The target is a DUF4333 domain-containing protein from an unclassified Pseudonocardia, possibly just one domain of it: MVWPGWAVTVTLDQEALQAGVRTVLIEDYQLTVTAAVQCPAGVAVLPGQRFACLTAIDGEAAEVTGVVLTVDGRYQVDWA

The starting design was an 88-residue minibinder: SSSSEALEEAMKELEALLEEFIKEAEKENPEKAEEIKKIAEEGVKTGDKKKAFLALKKAKELGNPELTKLGAEFVKAFLKVRRKAKEA

Predicted structure:
Amino acid sequence: MVWPGWAVTVTLDQEALQAGVRTVLIEDYQLTVTAAVQCPAGVAVLPGQRFACLTAIDGEAAEVTGVVLTVDGRYQVDWA
Amino acid sequence: SSSSEALEEAMKELEALLEEFIKEAEKENPEKAEEIKKIAEEGVKTGDKKKAFLALKKAKELGNPELTKLGAEFVKAFLKVRRKAKEA
Repeated sequence: MVWPGWAVTVTLDQEALQAGVRTVLIEDYQLTVTAAVQCPAGVAVLPGQRFACLTAIDGEAAEVTGVVLTVDGRYQVDWA
Repeated sequence: SSSSEALEEAMKELEALLEEFIKEAEKENPEKAEEIKKIAEEGVKTGDKKKAFLALKKAKELGNPELTKLGAEFVKAFLKVRRKAKEA
């Protein structure tokens, strides 16, 4: 069986990413999220891949950056 | 009561929360607290919300949920001052 998987880009589920980032902001950072978290589609599941989501914190527009950590799609919020 | 008074009150609240946030960070990790203080103070000085969020991130990395809560309250007060300053 030929597996061309290394040639195919796996991407994060956009809706799951948006929900997950929202949860991190609320639960881990204890922030008040006041707009839907909007993350890009097509974020490659590659360690070191960065992405930026848009939201609002206490009514102020905020950009939340993140980085993919693992090949199975774990990531962290990284505001630097 | 005027928009100038609302801004002054918000600035006092921000100043108090910044002091409390840094004091608790110092109890948790004095070396990291110095870094957090510099970042937070630069954010306040320049109005740079990315610096305020970065200070919160570094405080969260210390692993104390109560310190993280104080950092989030600092960010909230910072954003309130930014909003009031735009109105003034």

The site combined hydrophobic target residues (Tyr29, Leu31, Ile57, Ala62, Trp79) with acidic ones (Asp28, Asp58, Glu60, Asp78). The binder covered it with helices 3 and 4, setting nonpolar side chains against the first group and lysines and arginines against the second. This work was computational, so structures and outcomes alike were computed rather than measured by experiment. Each design was made from the running best, initially the starting design.

The first design changed proline 65 to serine in helix 4, where the proline's backbone hydrogen bonded to target Gln30. It ranked about the same and was not kept. Serine made the same bond, which probably depended little on the side chain.

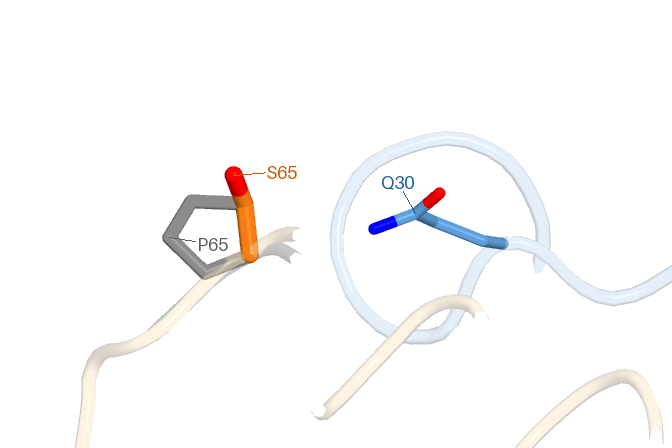
Proline 65 to serine beside target Gln30, with the old side chain gray, the new one orange and target residues blue. Here and below, any dashes link polar atoms that lie close in one sampled model; only those that persist from model to model count as bonds in the text.

Next came lysine 69 to glutamate, at a helix 4 position that only grazed target Gln30. This ranked lower. Glutamate made equally little contact, although binder Lys57 gained packing against target Tyr29, and binder Thr68 against target Gln30. Reversing a positive charge near an acidic site may have been the cost.

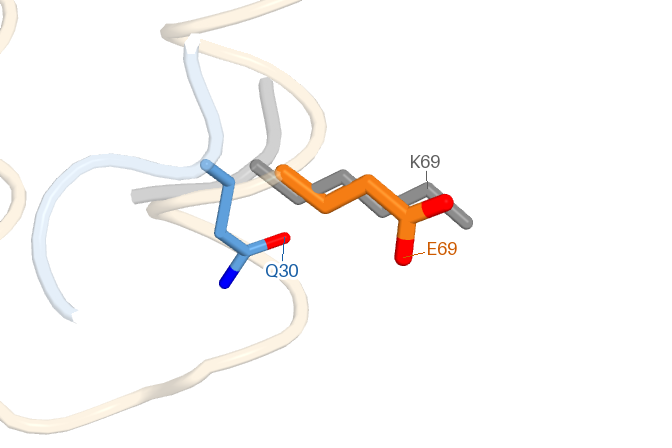
Lysine 69 to glutamate, next to target Gln30.

One design combined phenylalanine 53 to leucine in helix 3 with lysine 76 to leucine and leucine 79 to alanine in helix 4. The phenylalanine had rested on target Ile57, Ala62 and Trp79, the lysine had paired with target Asp58, and the leucine had touched target Ile57 and Glu60. The design ranked far lower and could not be placed reliably on the target. Lost packing and a lost salt bridge were both plausible causes.

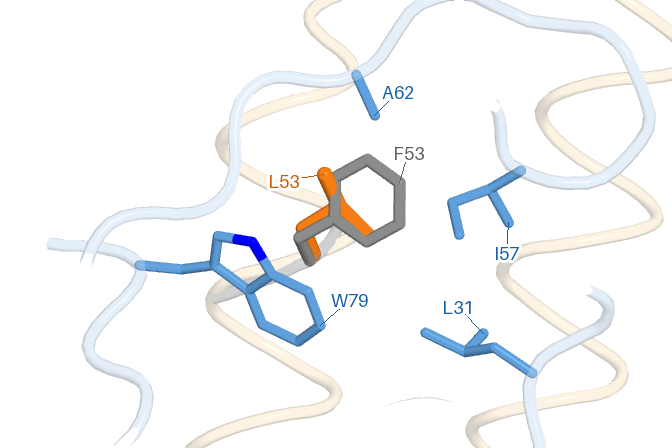
Phenylalanine 53 to leucine, overlaid on the earlier pose, with target Leu31, Ile57, Ala62 and Trp79.

In helix 3, leucine 54 to isoleucine was paired with lysine 60 to histidine. The leucine had brushed target Ala80, and the lysine had lain against target Asp28 and Tyr29. The pair ranked higher and became the running best. Histidine kept that packing and added a hydrogen bond to the backbone of target Asp28, while isoleucine lightly touched target Trp79. The new bond may have helped, but neither substitution was tested alone.

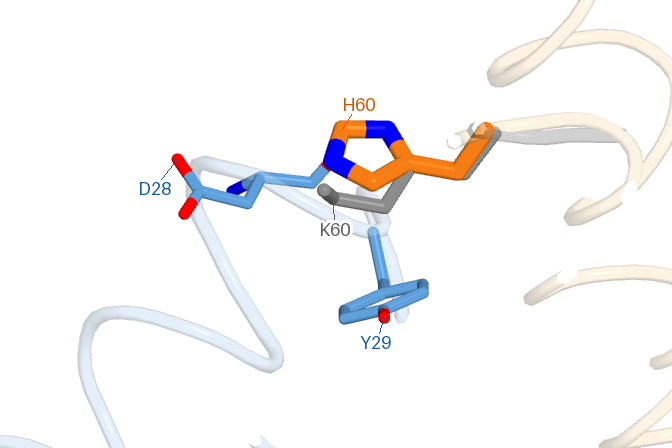
Lysine 60 to histidine, against target Asp28 and Tyr29.

Phenylalanine 53 to glutamate, histidine 60 to arginine and lysine 69 to threonine followed. On the target, the phenylalanine had touched Leu31, Ile57, Ala62 and Trp79, the histidine Asp28 and Tyr29, and the lysine, faintly, Gln30. The result ranked far lower, with no dependable binding mode. Burying a carboxylate among hydrophobic residues is usually costly, which made glutamate a reasonable suspect.

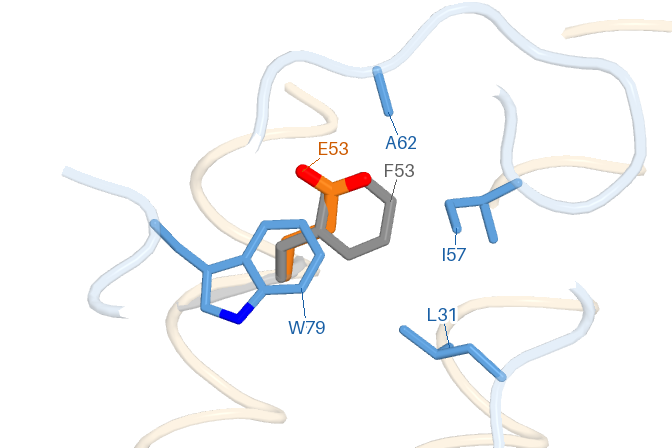
Phenylalanine 53 to glutamate, overlaid on the earlier pose, with target Leu31, Ile57, Ala62 and Trp79.

Alanine 72 to valine and lysine 86 to asparagine altered two helix 4 residues, the first packed against target Gln30 and the second salt-bridged to target Glu60. Together they ranked far lower, and the modelled complex became uncertain. Valine may have crowded a close contact, and neutral asparagine could not have replaced the charge pair.

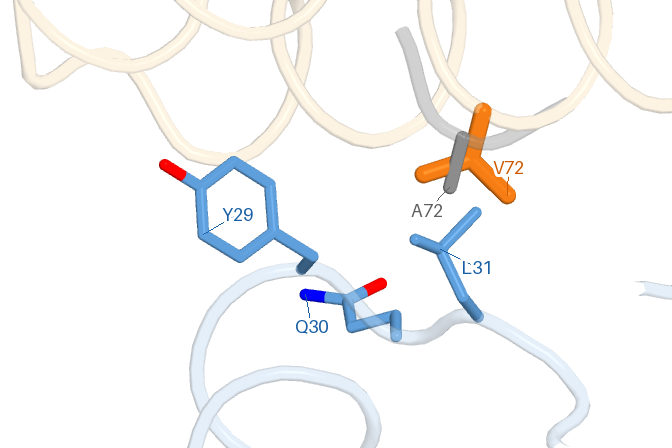
Alanine 72 to valine, near target Tyr29, Gln30 and Leu31.

Another design changed leucine 56 to valine and lysine 86 to arginine. The leucine, in helix 3, had sat against target Tyr29 and Leu31, and the lysine had paired with target Glu60. It ranked far lower, without a trustworthy placement. Since arginine preserved the charge, valine's shorter reach and weaker preference for helices seemed the likelier problem.

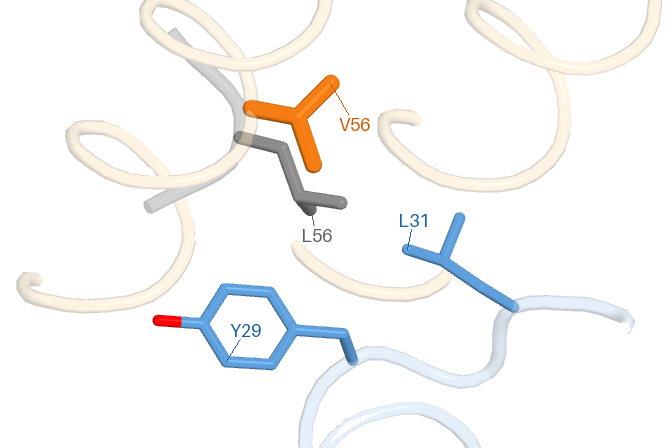
Leucine 56 to valine, beside target Tyr29 and Leu31.

Lysine 49 to valine replaced a helix 3 residue that packed against target Glu60 and hydrogen bonded to the backbone of target Ala61. This substitution ranked higher and was carried forward. Valine itself made no lasting contact. Elsewhere, binder Lys57 gained a salt bridge to target Asp78 and binder Lys76 gained packing against target Asp58, while binder Arg82 lost its bridge to target Glu60. These mixed changes did not clearly explain the gain.

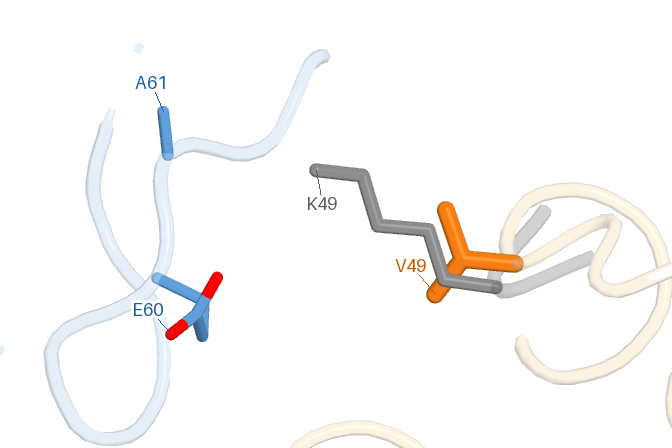
Lysine 49 to valine, near target Glu60 and Ala61.

Phenylalanine 53 to tyrosine came with valine 75 to isoleucine and lysine 76 to isoleucine. The ring had covered the target's hydrophobic patch, while on helix 4 the valine had touched target Leu31 and the lysine target Asp58. The combination ranked far lower, and no convincing complex emerged. A buried hydroxyl, added bulk or the missing positive charge could each have contributed.

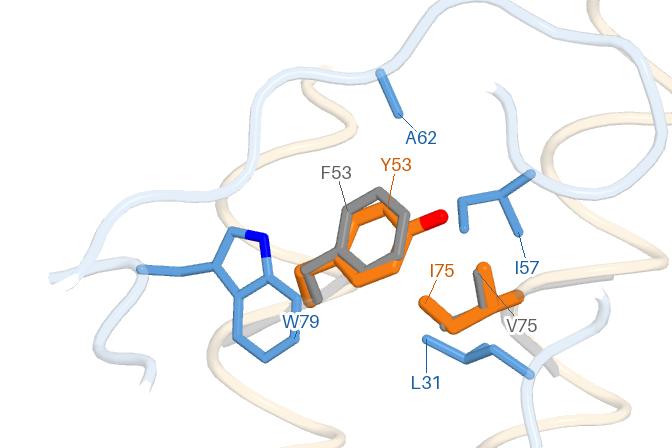
Phenylalanine 53 to tyrosine and valine 75 to isoleucine, overlaid on the earlier pose, with target Leu31, Ile57, Ala62 and Trp79.

Lysine 69 to alanine shortened a side chain that scarcely reached target Gln30. On its own it ranked far lower and left the binder's position unresolved. So faint a contact did not explain this. The charge may have mattered at a distance, though charge alone would not account for glutamate's milder effect in an earlier background.

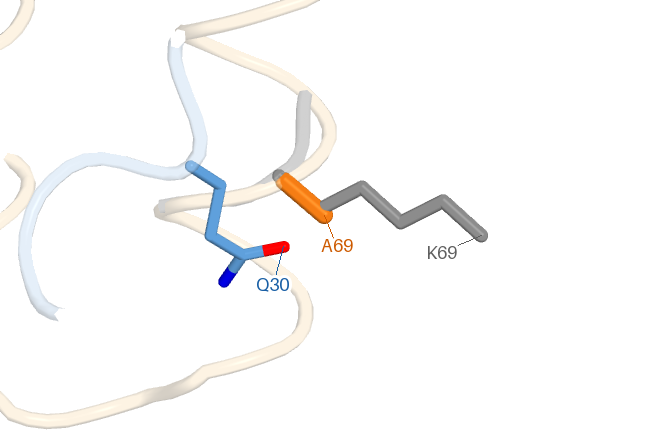
Lysine 69 to alanine, overlaid on the earlier pose, beside target Gln30.

Near the end of helix 4, arginine 83 to lysine was combined with lysine 86 to arginine. The original arginine had hydrogen bonded to the backbone of target Asp58, and the original lysine had paired with target Glu60. The swap ranked higher, making it the running best. Binder Lys83 now packed against target Glu60, and binder Arg86 held the salt bridge. Both charges survived, perhaps in a better arrangement around that glutamate.

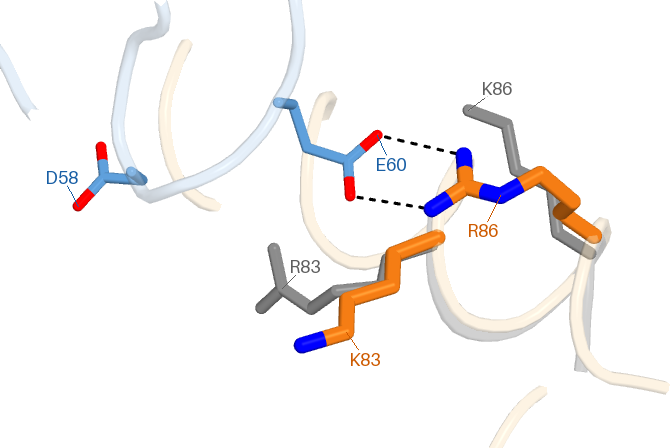
Arginine 83 to lysine and lysine 86 to arginine, with target Asp58 and Glu60.

Leucine 17 to alanine, in helix 1 and off the interface, was tried with lysine 76 to histidine, where the lysine lay against target Asp58. This design ranked lower. Histidine kept that contact and added a hydrogen bond to it, but binder Lys57 lost its packing against target Tyr29, as did binder Lys83 against target Glu60. The bond may not have repaid the lost charge, or alanine may have loosened the binder's fold.

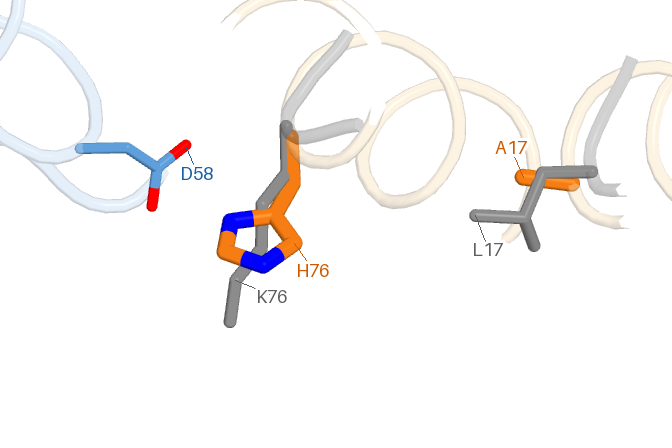
Lysine 76 to histidine and leucine 17 to alanine, with target Asp58.

Phenylalanine 53 to valine and lysine 69 to leucine replaced the ring on the target's hydrophobic patch and the side chain skimming target Gln30. They ranked far lower, with no reliable docked arrangement. Valine was probably too small to span the patch, although removing that lysine had already been damaging by itself.

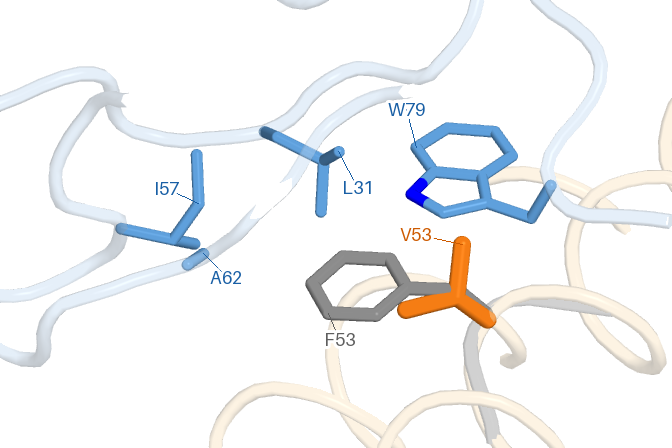
Phenylalanine 53 to valine, overlaid on the earlier pose, with target Leu31, Ile57, Ala62 and Trp79.

Valine 75 to methionine and lysine 83 to alanine changed residues that touched target Leu31 and Glu60, respectively. The design ranked far lower, and its contacts could not be assigned with confidence. Methionine may have been too long for the space, while alanine removed a charge beside an acidic residue.

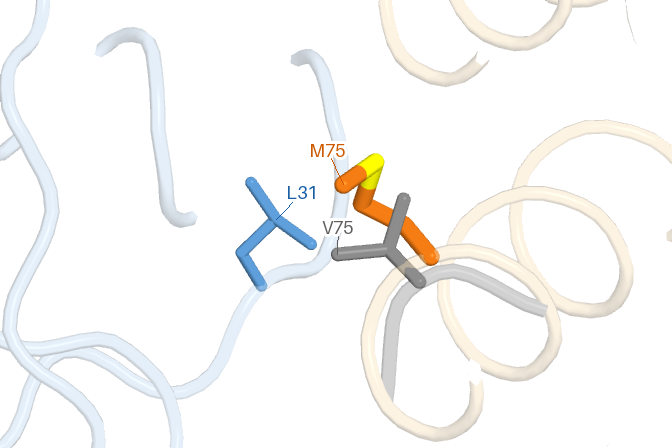
Valine 75 to methionine, facing target Leu31.

Histidine 60 to lysine, arginine 82 to alanine and arginine 86 to lysine were made together. The histidine had bonded to the backbone of target Asp28. Both arginines had paired with target Glu60, and binder Arg82 had also bonded to the backbone of target Ala61. This ranked far lower. Binder Lys60 still packed against target Asp28 and Tyr29 but lacked the hydrogen bond, and the alanine made no stable contact. Binder Lys86 kept its salt bridge, while binder Lys57 lost its own to target Asp78. The polar losses probably added up.

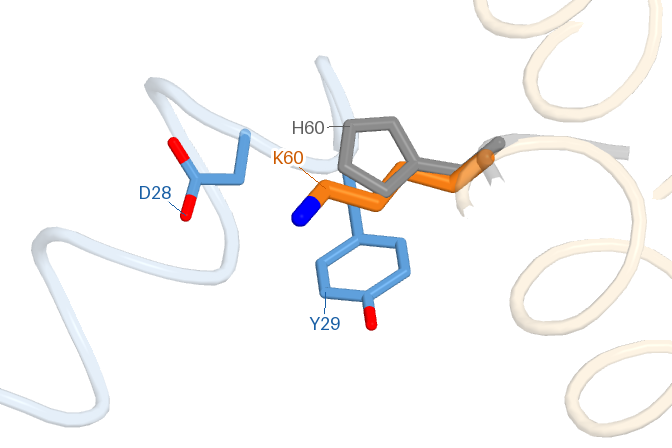
Histidine 60 to lysine, against target Asp28 and Tyr29.

Threonine 68 to leucine and lysine 69 to tyrosine altered helix 4 neighbours that rested on target Tyr29 and brushed target Gln30, respectively. The pair ranked far lower and gave no well-defined complex. Extra bulk may have interfered, but losing the lysine could have been enough.

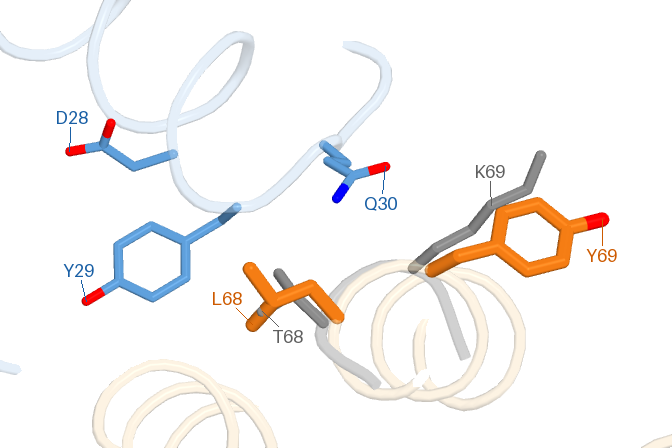
Threonine 68 to leucine and lysine 69 to tyrosine, overlaid on the earlier pose, with target Asp28, Tyr29 and Gln30.

Histidine 60 to leucine, at the contact with target Asp28 and Tyr29, was joined by lysine 69 to leucine, at the fringe of target Gln30. The design ranked far lower, its orientation on the target unclear. Leucine's side chain could not have made the histidine's hydrogen bond, though that effect was inseparable from the loss of the lysine.

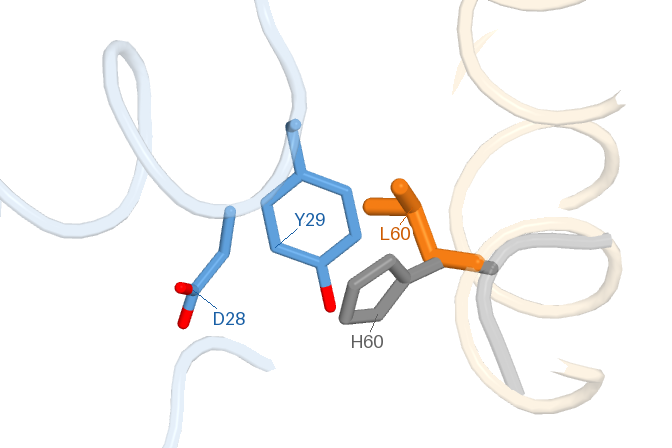
Histidine 60 to leucine, overlaid on the earlier pose, with target Asp28 and Tyr29.

Methionine 11 to lysine in helix 1 accompanied valine 49 to glutamine and glutamate 61 to aspartate in helix 3. None of the old residues had consistently touched the target. This design ranked higher and took over as the running best. Glutamine hydrogen bonded to the backbone of target Ala61 and Glu63 and packed against target Ala62. The other two stayed off the interface, and binder Lys57 lost its salt bridge to target Asp78. An amide suits exposed strand backbone because it both donates and accepts hydrogen bonds, but its contribution was not isolated.

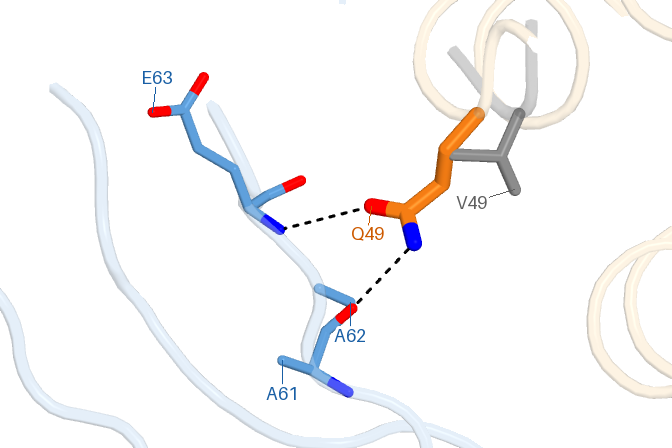
Valine 49 to glutamine, alongside target Ala61, Ala62 and Glu63.

Histidine 60 to arginine, alanine 72 to glycine and valine 75 to phenylalanine were also combined. On the target, the histidine had met Asp28 and Tyr29, the alanine Gln30 and the valine Leu31. The result ranked far lower, with no credible placement. Arginine may have lost the backbone bond, glycine may have weakened the helix, and phenylalanine may not have fitted.

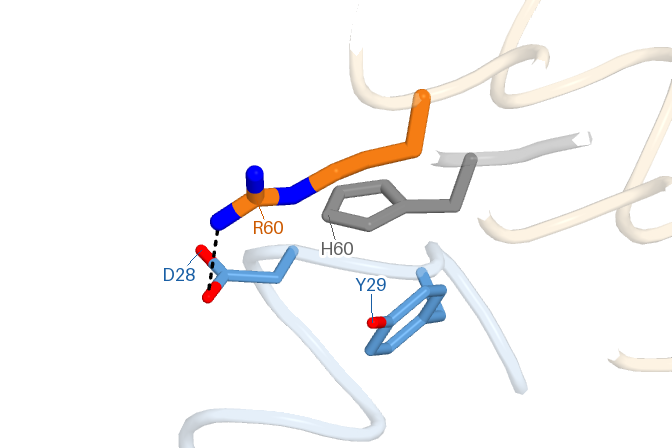
Histidine 60 to arginine, near target Asp28 and Tyr29.

The best design overall was the one that introduced glutamine 49: SSSSEALEEAKKELEALLEEFIKEAEKENPEKAEEIKKIAEEGVKTGDQKKAFIALKKAHDLGNPELTKLGAEFVKAFLKVRKKAREA

It ranked far higher than the start and had a confidently predicted interface. It carried methionine 11 to lysine, lysine 49 to glutamine, leucine 54 to isoleucine, lysine 60 to histidine, glutamate 61 to aspartate, arginine 83 to lysine and lysine 86 to arginine.

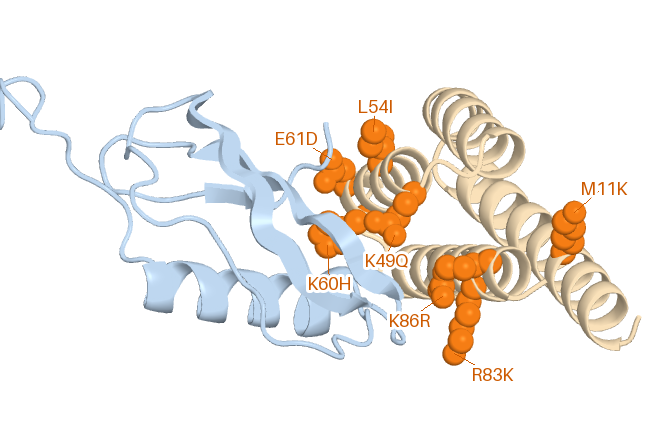
The final complex, with the target pale blue, the binder pale orange and side chains that differ from the start as orange spheres.

For this target, the predictions favored a closely fitted hydrophobic centre. Binder Phe53 covered target Leu31, Ile57, Ala62 and Trp79, supported by binder Ile54, Leu56, Val75 and Leu79, with the small Thr68 and Ala72 against target Tyr29 and Gln30. Around that centre they favored side chains that hydrogen bond to the target's backbone, namely histidine at binder position 60 and glutamine at 49. They also favored positive residues facing the acids: binder Lys57 by target Asp78, binder Lys76 by target Asp58, and binder Lys83 and Arg86 by target Glu60.

The predictions argued against replacing binder Phe53, resizing binder positions 56, 68, 72 or 75, and stripping positive charge from helix 4, although most of that evidence came from combined substitutions. The most direct warning concerned binder Lys69, which hardly touched the target, yet every design that replaced it ranked lower.